Biochemist: The target is an arrestin-like N-terminal domain-containing protein from a Candidatus Lokiarchaeota archaeon.

Target sequence: MPNIYIKYTISNQKIIYNPGDIISGTFSLENRENQDQKLKKVEIKYVEFYYALQRIIFKHVWNPIMNTLKHRVVDKKRIIKAGETLEYAFKFKLPSTWKVKNSRKIKDWKLILCFFEKTGLVSSTGIDGNGVYEVPAVKKS

Starting nanobody: DVQLVESGGGLVQPGGSLRLSCAASESIFMFFFMAWYRQGPGEQRELVAVILNGGTTIYADSVKGRFTISRDNAKNMVYLLMSNLRPEDTAVYYCNRIDSTPWGQGTQVTVSS

Co-folded model of the target and the binder:
């Protein structure tokens, strides 16, 4: 995996977000390698995540599910030089509606804003995995 | 746009071995249960093996003891080592998350003398 570090800051971070709210801020990509790397793509994904109870062969397991609800490419085909930090401003409108999933067969539903970089064949939320923000979303059943 | 690319299939004699590989286009896949499925001629796709995100494995009875699923999270790869192959293992093999779409093109395994 390429050695790119991701950090982010949420502007005017809310305690709780409602459908249609805007999340804005910045995120940065830092190339801590001694070698220039090609950023094929930089993107933000808004995903839902939950566990679904499933029977797999003879076991009941909590299967992690992640679905991309919205995404945006913010840069592509860019050289990030050795030791360079690139910074991106973002303004991401949350969906105008969402349905919280909660049942006996579903648990831990959440919304996540993911910051991705792609230098090789694999898109990553950074070498340390810090490119994820769990959105404190209003939940009404 | 998550892509899954299967490879390593081929023609092999009964009793032979093959190692299938699956490459995923996003590192977030290391958080999922990954599986191999197969589809024989005129048959429905069936689950063959599962590897959970913690490394626990689950196998269909038809392949237990002969197939080994594994993963390399650093390389974003899933493998299926198939041993003691039988003609009934002939199928197109697919990898995916459990009960997920889309499917890759798969890799053909043919076991015949």
């Amino acid at each position: 995996m390429p050695n790119i570090y991701i950090k982010y800051t949420i502007s005017n971070q809310k305690i709780i977000y409602n459908p249609g709210d805007i999340i804005s801020g910045t995120f940065s990509l830092e190339n801590r390698e001694n070698q220039d790397q090609k950023l094929k793509k930089v993107e933000i994904k808004y995903v839902e995540f939950y566990y679904a109870l499933q029977r797999i062969i003879f076991k009941h397991v909590w299967n992690p599910i992640m679905n991309t609800l919205k995404h945006r490419v913010v840069d592509k085909k860019r050289i990030i030089k050795a030791g360079e930090t690139l910074e991106y401003a973002f303004k991401f409108k949350l969906p105008s509606t969402w349905k919280v999933k909660n049942s006996r067969k579903i648990k831990d539903w959440k919304l996540i804003l993911c910051f991705f970089e792609k230098t090789g064949l694999v898109s990553s939320t950074g070498i340390d995995g810090n490119g994820v923000y769990e959105v404190p979303a209003v939940k009404k059943s | 746009d998550v892509q899954l690319v299967e490879s390593g299939g081929g023609l092999v004699q009964p009793g032979g071995s093959l190692r299938l590989s699956c490459a995923a286009s996003e590192s977030i896949f290391m958080f999922f249960f990954m599986a191999w499925y197969r589809q024989g001629p005129g048959e429905q796709r069936e689950l063959v093996a599962v590897i959970l995100n913690g490394g626990t494995t689950i196998y269909a009875d038809s392949v237990k003891g002969r197939f080994t699923i594994s993963r390399d999270n650093a390389k974003n790869m899933v493998y299926l080592l198939m041993s003691n192959l039988r003609p009934e293992d002939t199928a197109v093999y697919y990898c995916n998350r459990i009960d997920s779409t889309p499917w890759g093109q798969g890799t053909q395994v043919t076991v015949s003398s």

Structural biologist: All the structures and binding outcomes here are computed predictions, not measurements.

Biochemist: Numbering sequentially along each chain, what does Thr101Gly do in the nanobody's CDR3?

Structural biologist: It ranks about level with the starting design, which stays the running best. Neither has a reliable placement on the target, so contacts cannot explain why the side chain seems dispensable.

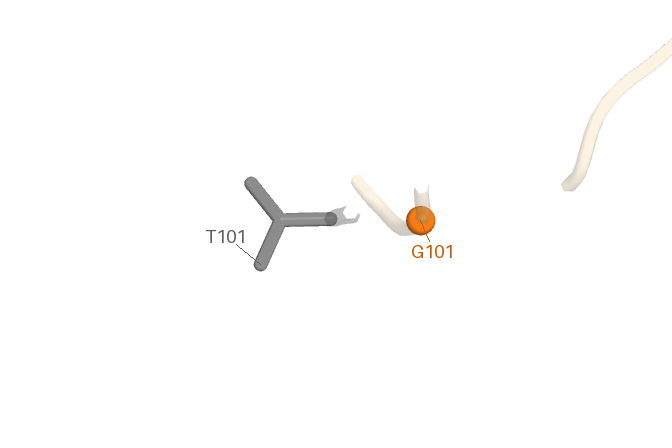
Thr101Gly, with no target residue near enough to draw; close-ups show old side chains in gray, new ones in orange and target residues in blue. Each close-up shows one of several predicted models, with close polar atoms joined by dashes; only those that persist from model to model count as bonds in the text.

Biochemist: What about Ser27Asn in CDR1?

Structural biologist: Predicted affinity is essentially unchanged. A hydroxyl becomes a larger polar amide, but the docking remains uncertain, and serine stays.

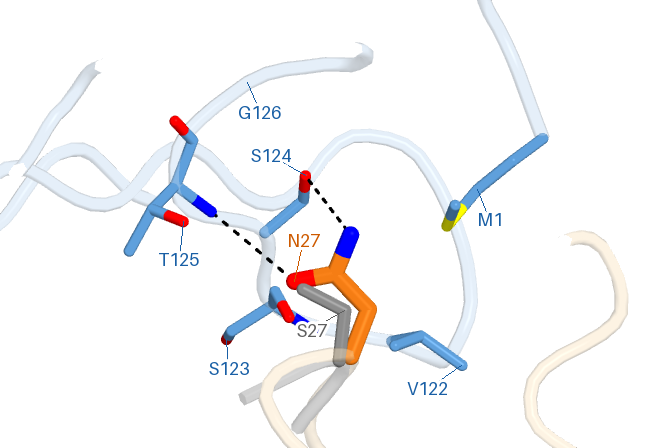
Ser27Asn with target residues Met1 and Val122 through Gly126.

Biochemist: And Ile28Glu in CDR1, with Leu52Ile and Ile58Thr in CDR2?

Structural biologist: This mutant ranks lower and is dropped. Two hydrophobic side chains become charged or polar, which might cost useful nonpolar surface, but no single replacement can be blamed.

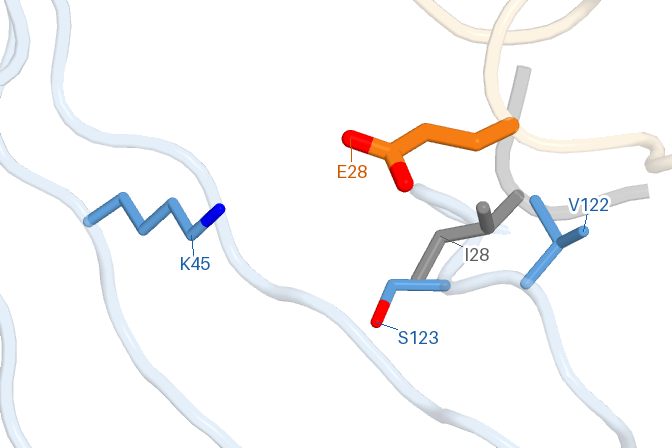
Ile28Glu with target Lys45, Val122 and Ser123, the old binder overlaid on the new pose.

Biochemist: How do Glu26Asn and Phe32Tyr in CDR1 fare alongside Ile58Val?

Structural biologist: Together they are expected to hurt, so none is kept. They remove a negative charge, add a ring hydroxyl and shorten a hydrophobic side chain. Without dependable contacts, the cause is unclear.

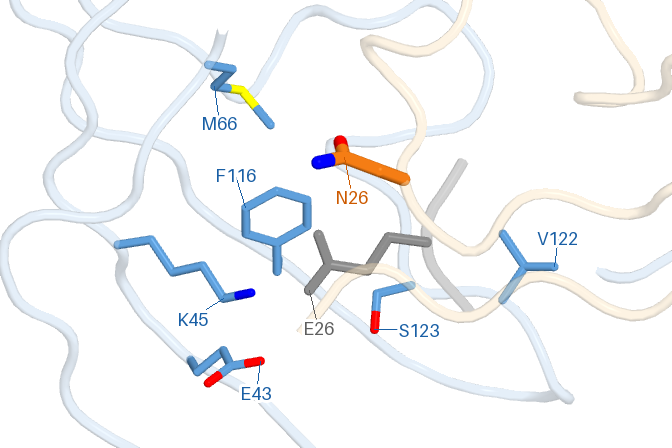
Glu26Asn with target Glu43, Lys45, Met66, Phe116, Val122 and Ser123.

Biochemist: What does Phe32Ala do alone?

Structural biologist: It is predicted to diminish binding. The placement is still uncertain, but I infer that the aromatic ring offers something a methyl cannot, whether to the target or to its own loop. Phenylalanine stays.

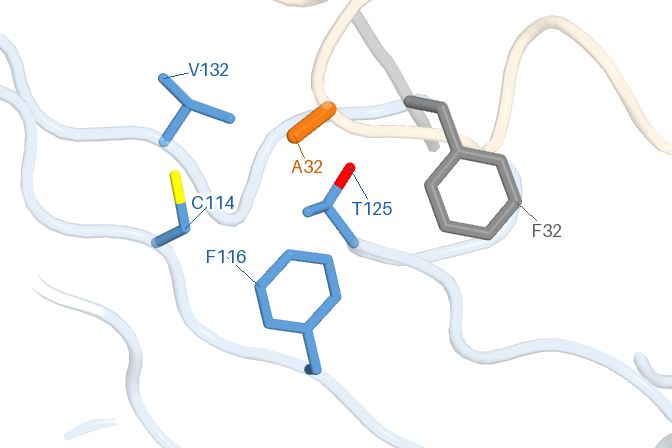
Phe32Ala with target Cys114, Phe116, Thr125 and Val132, the old binder overlaid on the new pose.

Biochemist: Suppose Phe32Lys comes with Val50Leu in CDR2 and Arg97Phe in CDR3?

Structural biologist: Predicted affinity decreases, and the starting design stands. The result fits a preference for phenylalanine at 32, though either accompanying replacement could be responsible.

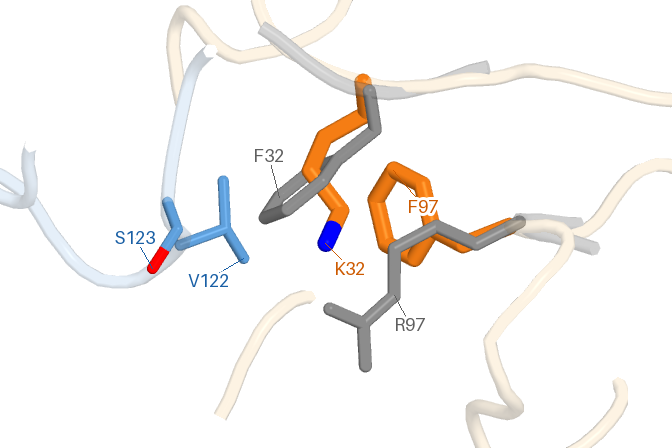
Phe32Lys and Arg97Phe with target Val122 and Ser123, the old binder overlaid on the new pose.

Biochemist: And Arg97Ala by itself?

Structural biologist: That ranks lower than the running best. Both the charge and the reach of arginine disappear, and there are no trustworthy contacts to say which matters.

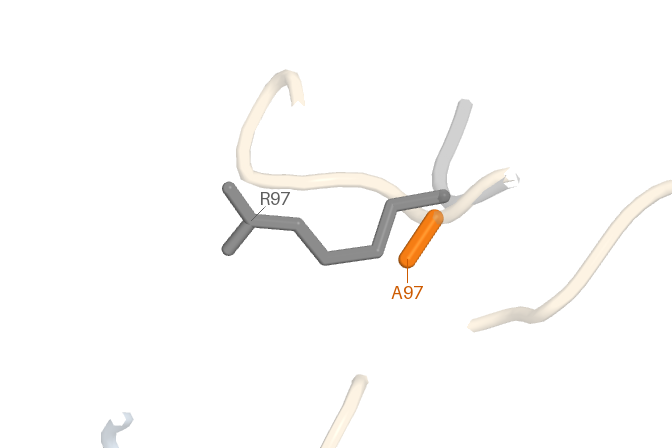
Arg97Ala, the old binder overlaid on the new pose, with no target residue near enough to draw.

Biochemist: What happens with Arg97Tyr?

Structural biologist: It too is expected to hurt, so arginine remains. Tyrosine is large, which suggests that bulk alone is insufficient. Arginine's charge or flexibility may count, but the docking is too uncertain to tell.

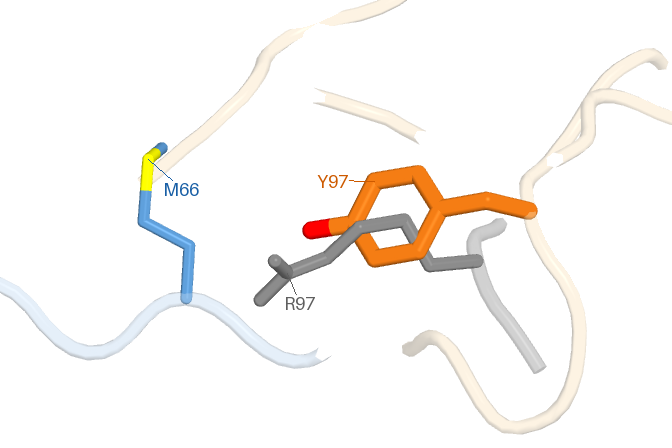
Arg97Tyr with target Met66.

Biochemist: Next door in CDR3, what about Ile98Ser?

Structural biologist: Predicted affinity falls, and isoleucine stays. The position may prefer a branched hydrophobic group to a small polar one, although neither version settles convincingly on the target.

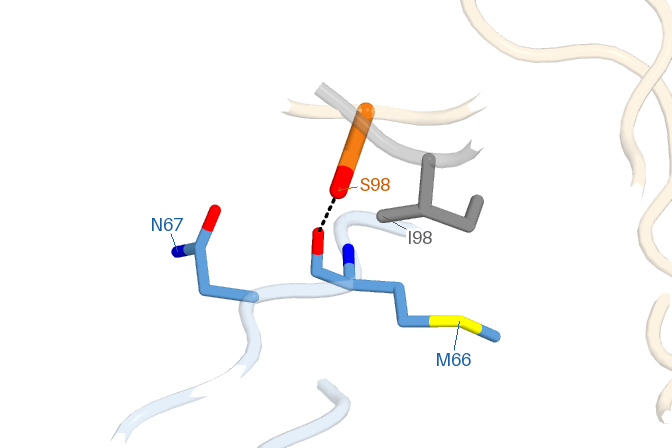
Ile98Ser with target Met66 and Asn67, the old binder overlaid on the new pose.

Biochemist: How does Phe33His in CDR1 come out?

Structural biologist: It is predicted to boost binding greatly and becomes the running best. With phenylalanine there is no reliable placement, whereas His33 hydrogen-bonds to the backbone of target Trp62 and rests against target Pro64. Histidine keeps a flat ring for packing on proline and adds nitrogens capable of hydrogen bonding. That directional bond plausibly helps fix the nanobody against this strand.

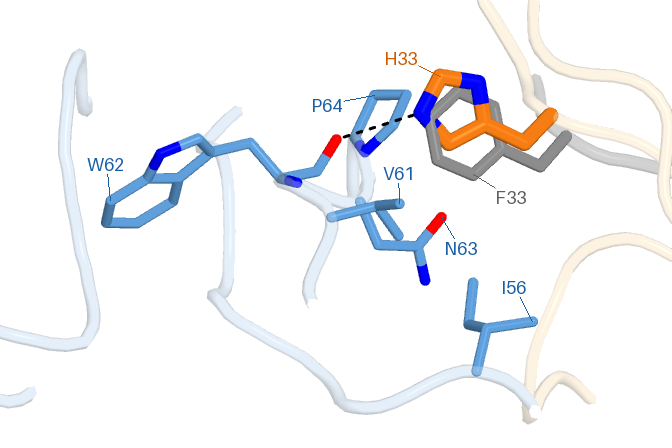
Phe33His with target Ile56, Val61, Trp62, Asn63 and Pro64.

Biochemist: With His33 in place, what does Ser27Val do?

Structural biologist: It ranks about the same and is not adopted. Ser27 makes a backbone-to-backbone hydrogen bond with target Ser123 and lies against target Ser124. Val27 gives those up for hydrophobic contact with target Met66.

Nearby, the nanobody's Ser25 loses its own backbone's bond to target Ser123 but forms a different one to that residue's backbone, and meets target Val122. The nanobody's Glu26 gains a salt bridge to target Lys41. The gains and losses seem to cancel.

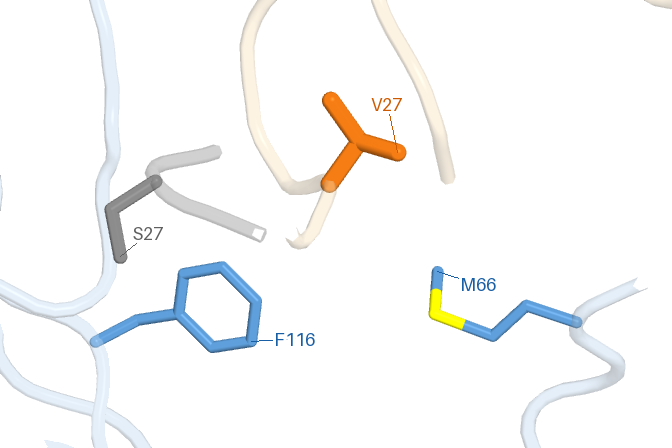
Ser27Val with target Met66 and Phe116, the old binder overlaid on the new pose.

Biochemist: What of Phe32Ile, Tyr59Phe in CDR2 and Arg97His together?

Structural biologist: Predicted affinity decreases sharply, so all are discarded. In the running best, Phe32 sits against target Pro64 and Met66, while Tyr59 only grazes target Ile57 and Arg97 only brushes target Met66. The mutant no longer docks reliably. Losing the broad ring at 32 is a reasonable suspect, but the lone replacements at 97 also rank lower, so the blame stays unassigned.

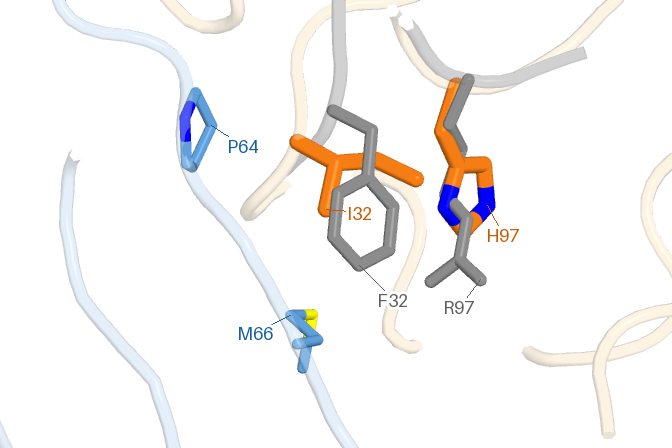
Phe32Ile and Arg97His with target Pro64 and Met66.

Biochemist: And Phe31Leu in CDR1?

Structural biologist: This mutant ranks higher and takes over as the running best. Phe31 has only a glancing contact with target Pro64, while Leu31 lightly reaches target Phe49, Pro64 and Met66. A smaller, more flexible hydrophobic side chain may suit that nonpolar patch better, though such faint contacts explain the gain only partly.

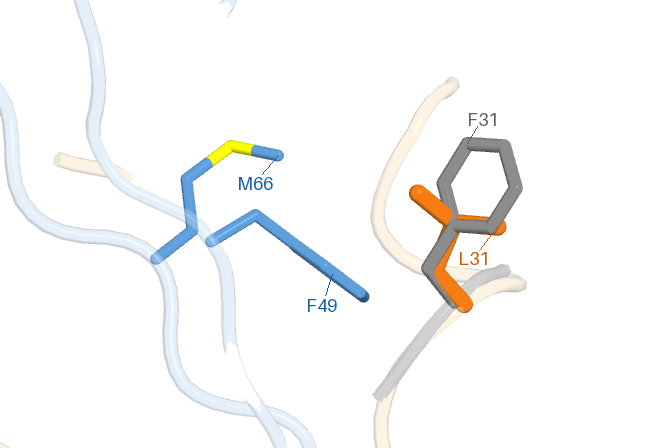
Phe31Leu with target Phe49 and Met66.

Biochemist: What comes of adding Ile28Leu in CDR1, with Ile98Val and Asp99Asn in CDR3?

Structural biologist: The combination is expected to help, and it is the new running best. Ile28 lies against target Met66, and Leu28 extends that contact to target Phe116 and Thr125, perhaps because it branches farther from the backbone. Val98 preserves what isoleucine does, nestling against target Ile56 and Asn63 while its backbone hydrogen-bonds to Asn63. Asn99 keeps aspartate's hydrogen bond to target Gln54 and now also leans on that residue, a neutral partner that needs no countercharge. The added packing may explain the gain, but no replacement can be credited alone.

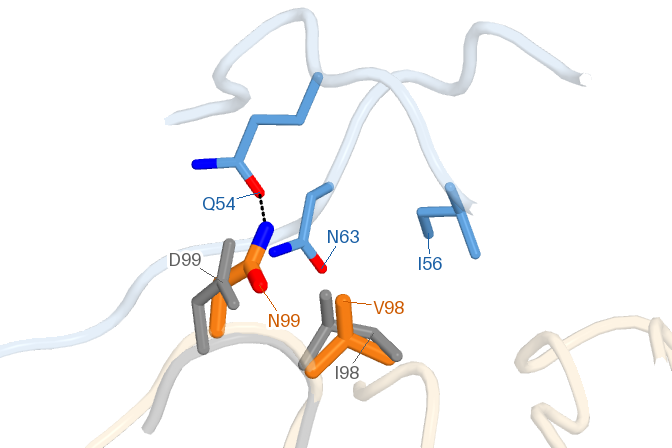
Ile98Val and Asp99Asn with target Gln54, Ile56 and Asn63.

Biochemist: How about Leu31Ala, with Leu52Ile and Thr56Ser in CDR2?

Structural biologist: They are predicted to diminish binding severely and are not kept. Leu31 now sits against target Phe49, and alanine still does. Slight contacts from Leu52 to target Val61 and from Thr56 to target Lys59 lapse. Elsewhere, the nanobody's Ser25 loses its backbone bond to target Ser123, and its Glu26 loses both a salt bridge to target Lys45 and packing against target Phe116. The replacements may shift how CDR1 sits, but their effects cannot be separated.

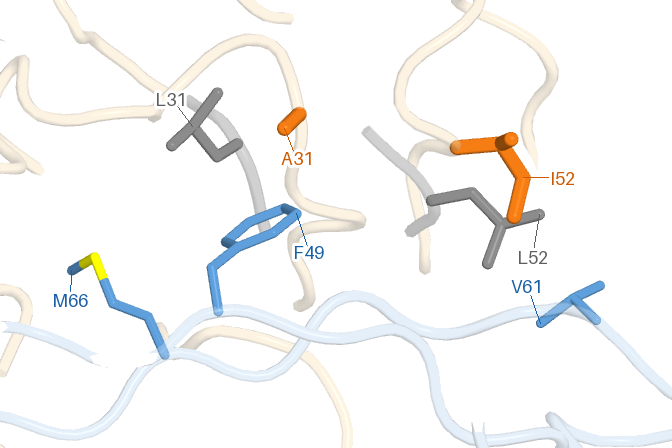
Leu31Ala and Leu52Ile with target Phe49, Val61 and Met66.

Biochemist: Which design is best overall?

Structural biologist: The one carrying Ile28Leu, Phe31Leu, Phe33His, Ile98Val and Asp99Asn. It ranks far higher than the start, and its predicted interface is moderately confident.

Final nanobody: DVQLVESGGGLVQPGGSLRLSCAASESLFMLFHMAWYRQGPGEQRELVAVILNGGTTIYADSVKGRFTISRDNAKNMVYLLMSNLRPEDTAVYYCNRVNSTPWGQGTQVTVSS

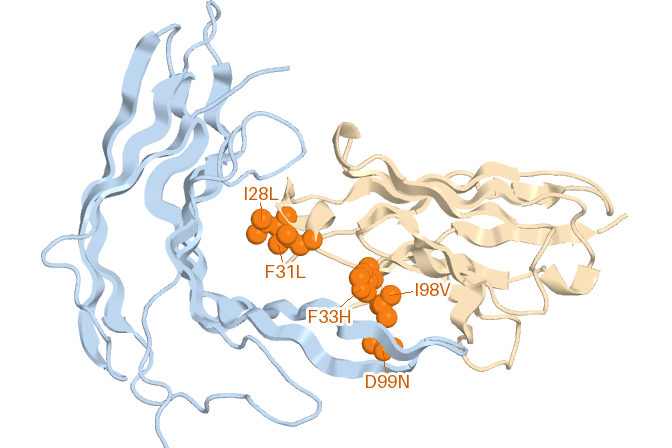
The whole final complex, with the target pale blue, the binder pale orange and side chains that differ from the start as orange spheres.

Biochemist: So what does this target want from a binder?

Structural biologist: The predictions favor hydrophobic packing held in register by hydrogen bonds, with CDR1 supplying much of both. The clearest preference is histidine at nanobody position 33, bonding to the backbone of target Trp62 and resting on Asn63 and Pro64. Around it, the nanobody's Leu28, Leu31 and Phe32 cover the largely nonpolar surface of target Phe49, Pro64, Met66 and Phe116. At the start of that loop, the backbones of Ser25 and Ser27 bond to target Ser123, and an acidic residue at 26 pairs with target Lys45.

In CDR3, they favor a branched hydrophobic residue at 98 against target Ile56 and Asn63, and a hydrogen-bonding side chain at 99 for target Gln54. The nanobody's hydrophobic Leu47, Val50 and Ile58 meet the target's stretch from Ile56 to Lys59, and its framework Asn76 rests on target Val122.

The predictions argue against alanine at 32, alanine or tyrosine in place of Arg97, and serine at 98, though those comparisons come from uncertain placements. They also disfavor shrinking 31 and 56 while reshaping 52, a warning that applies only to that combination.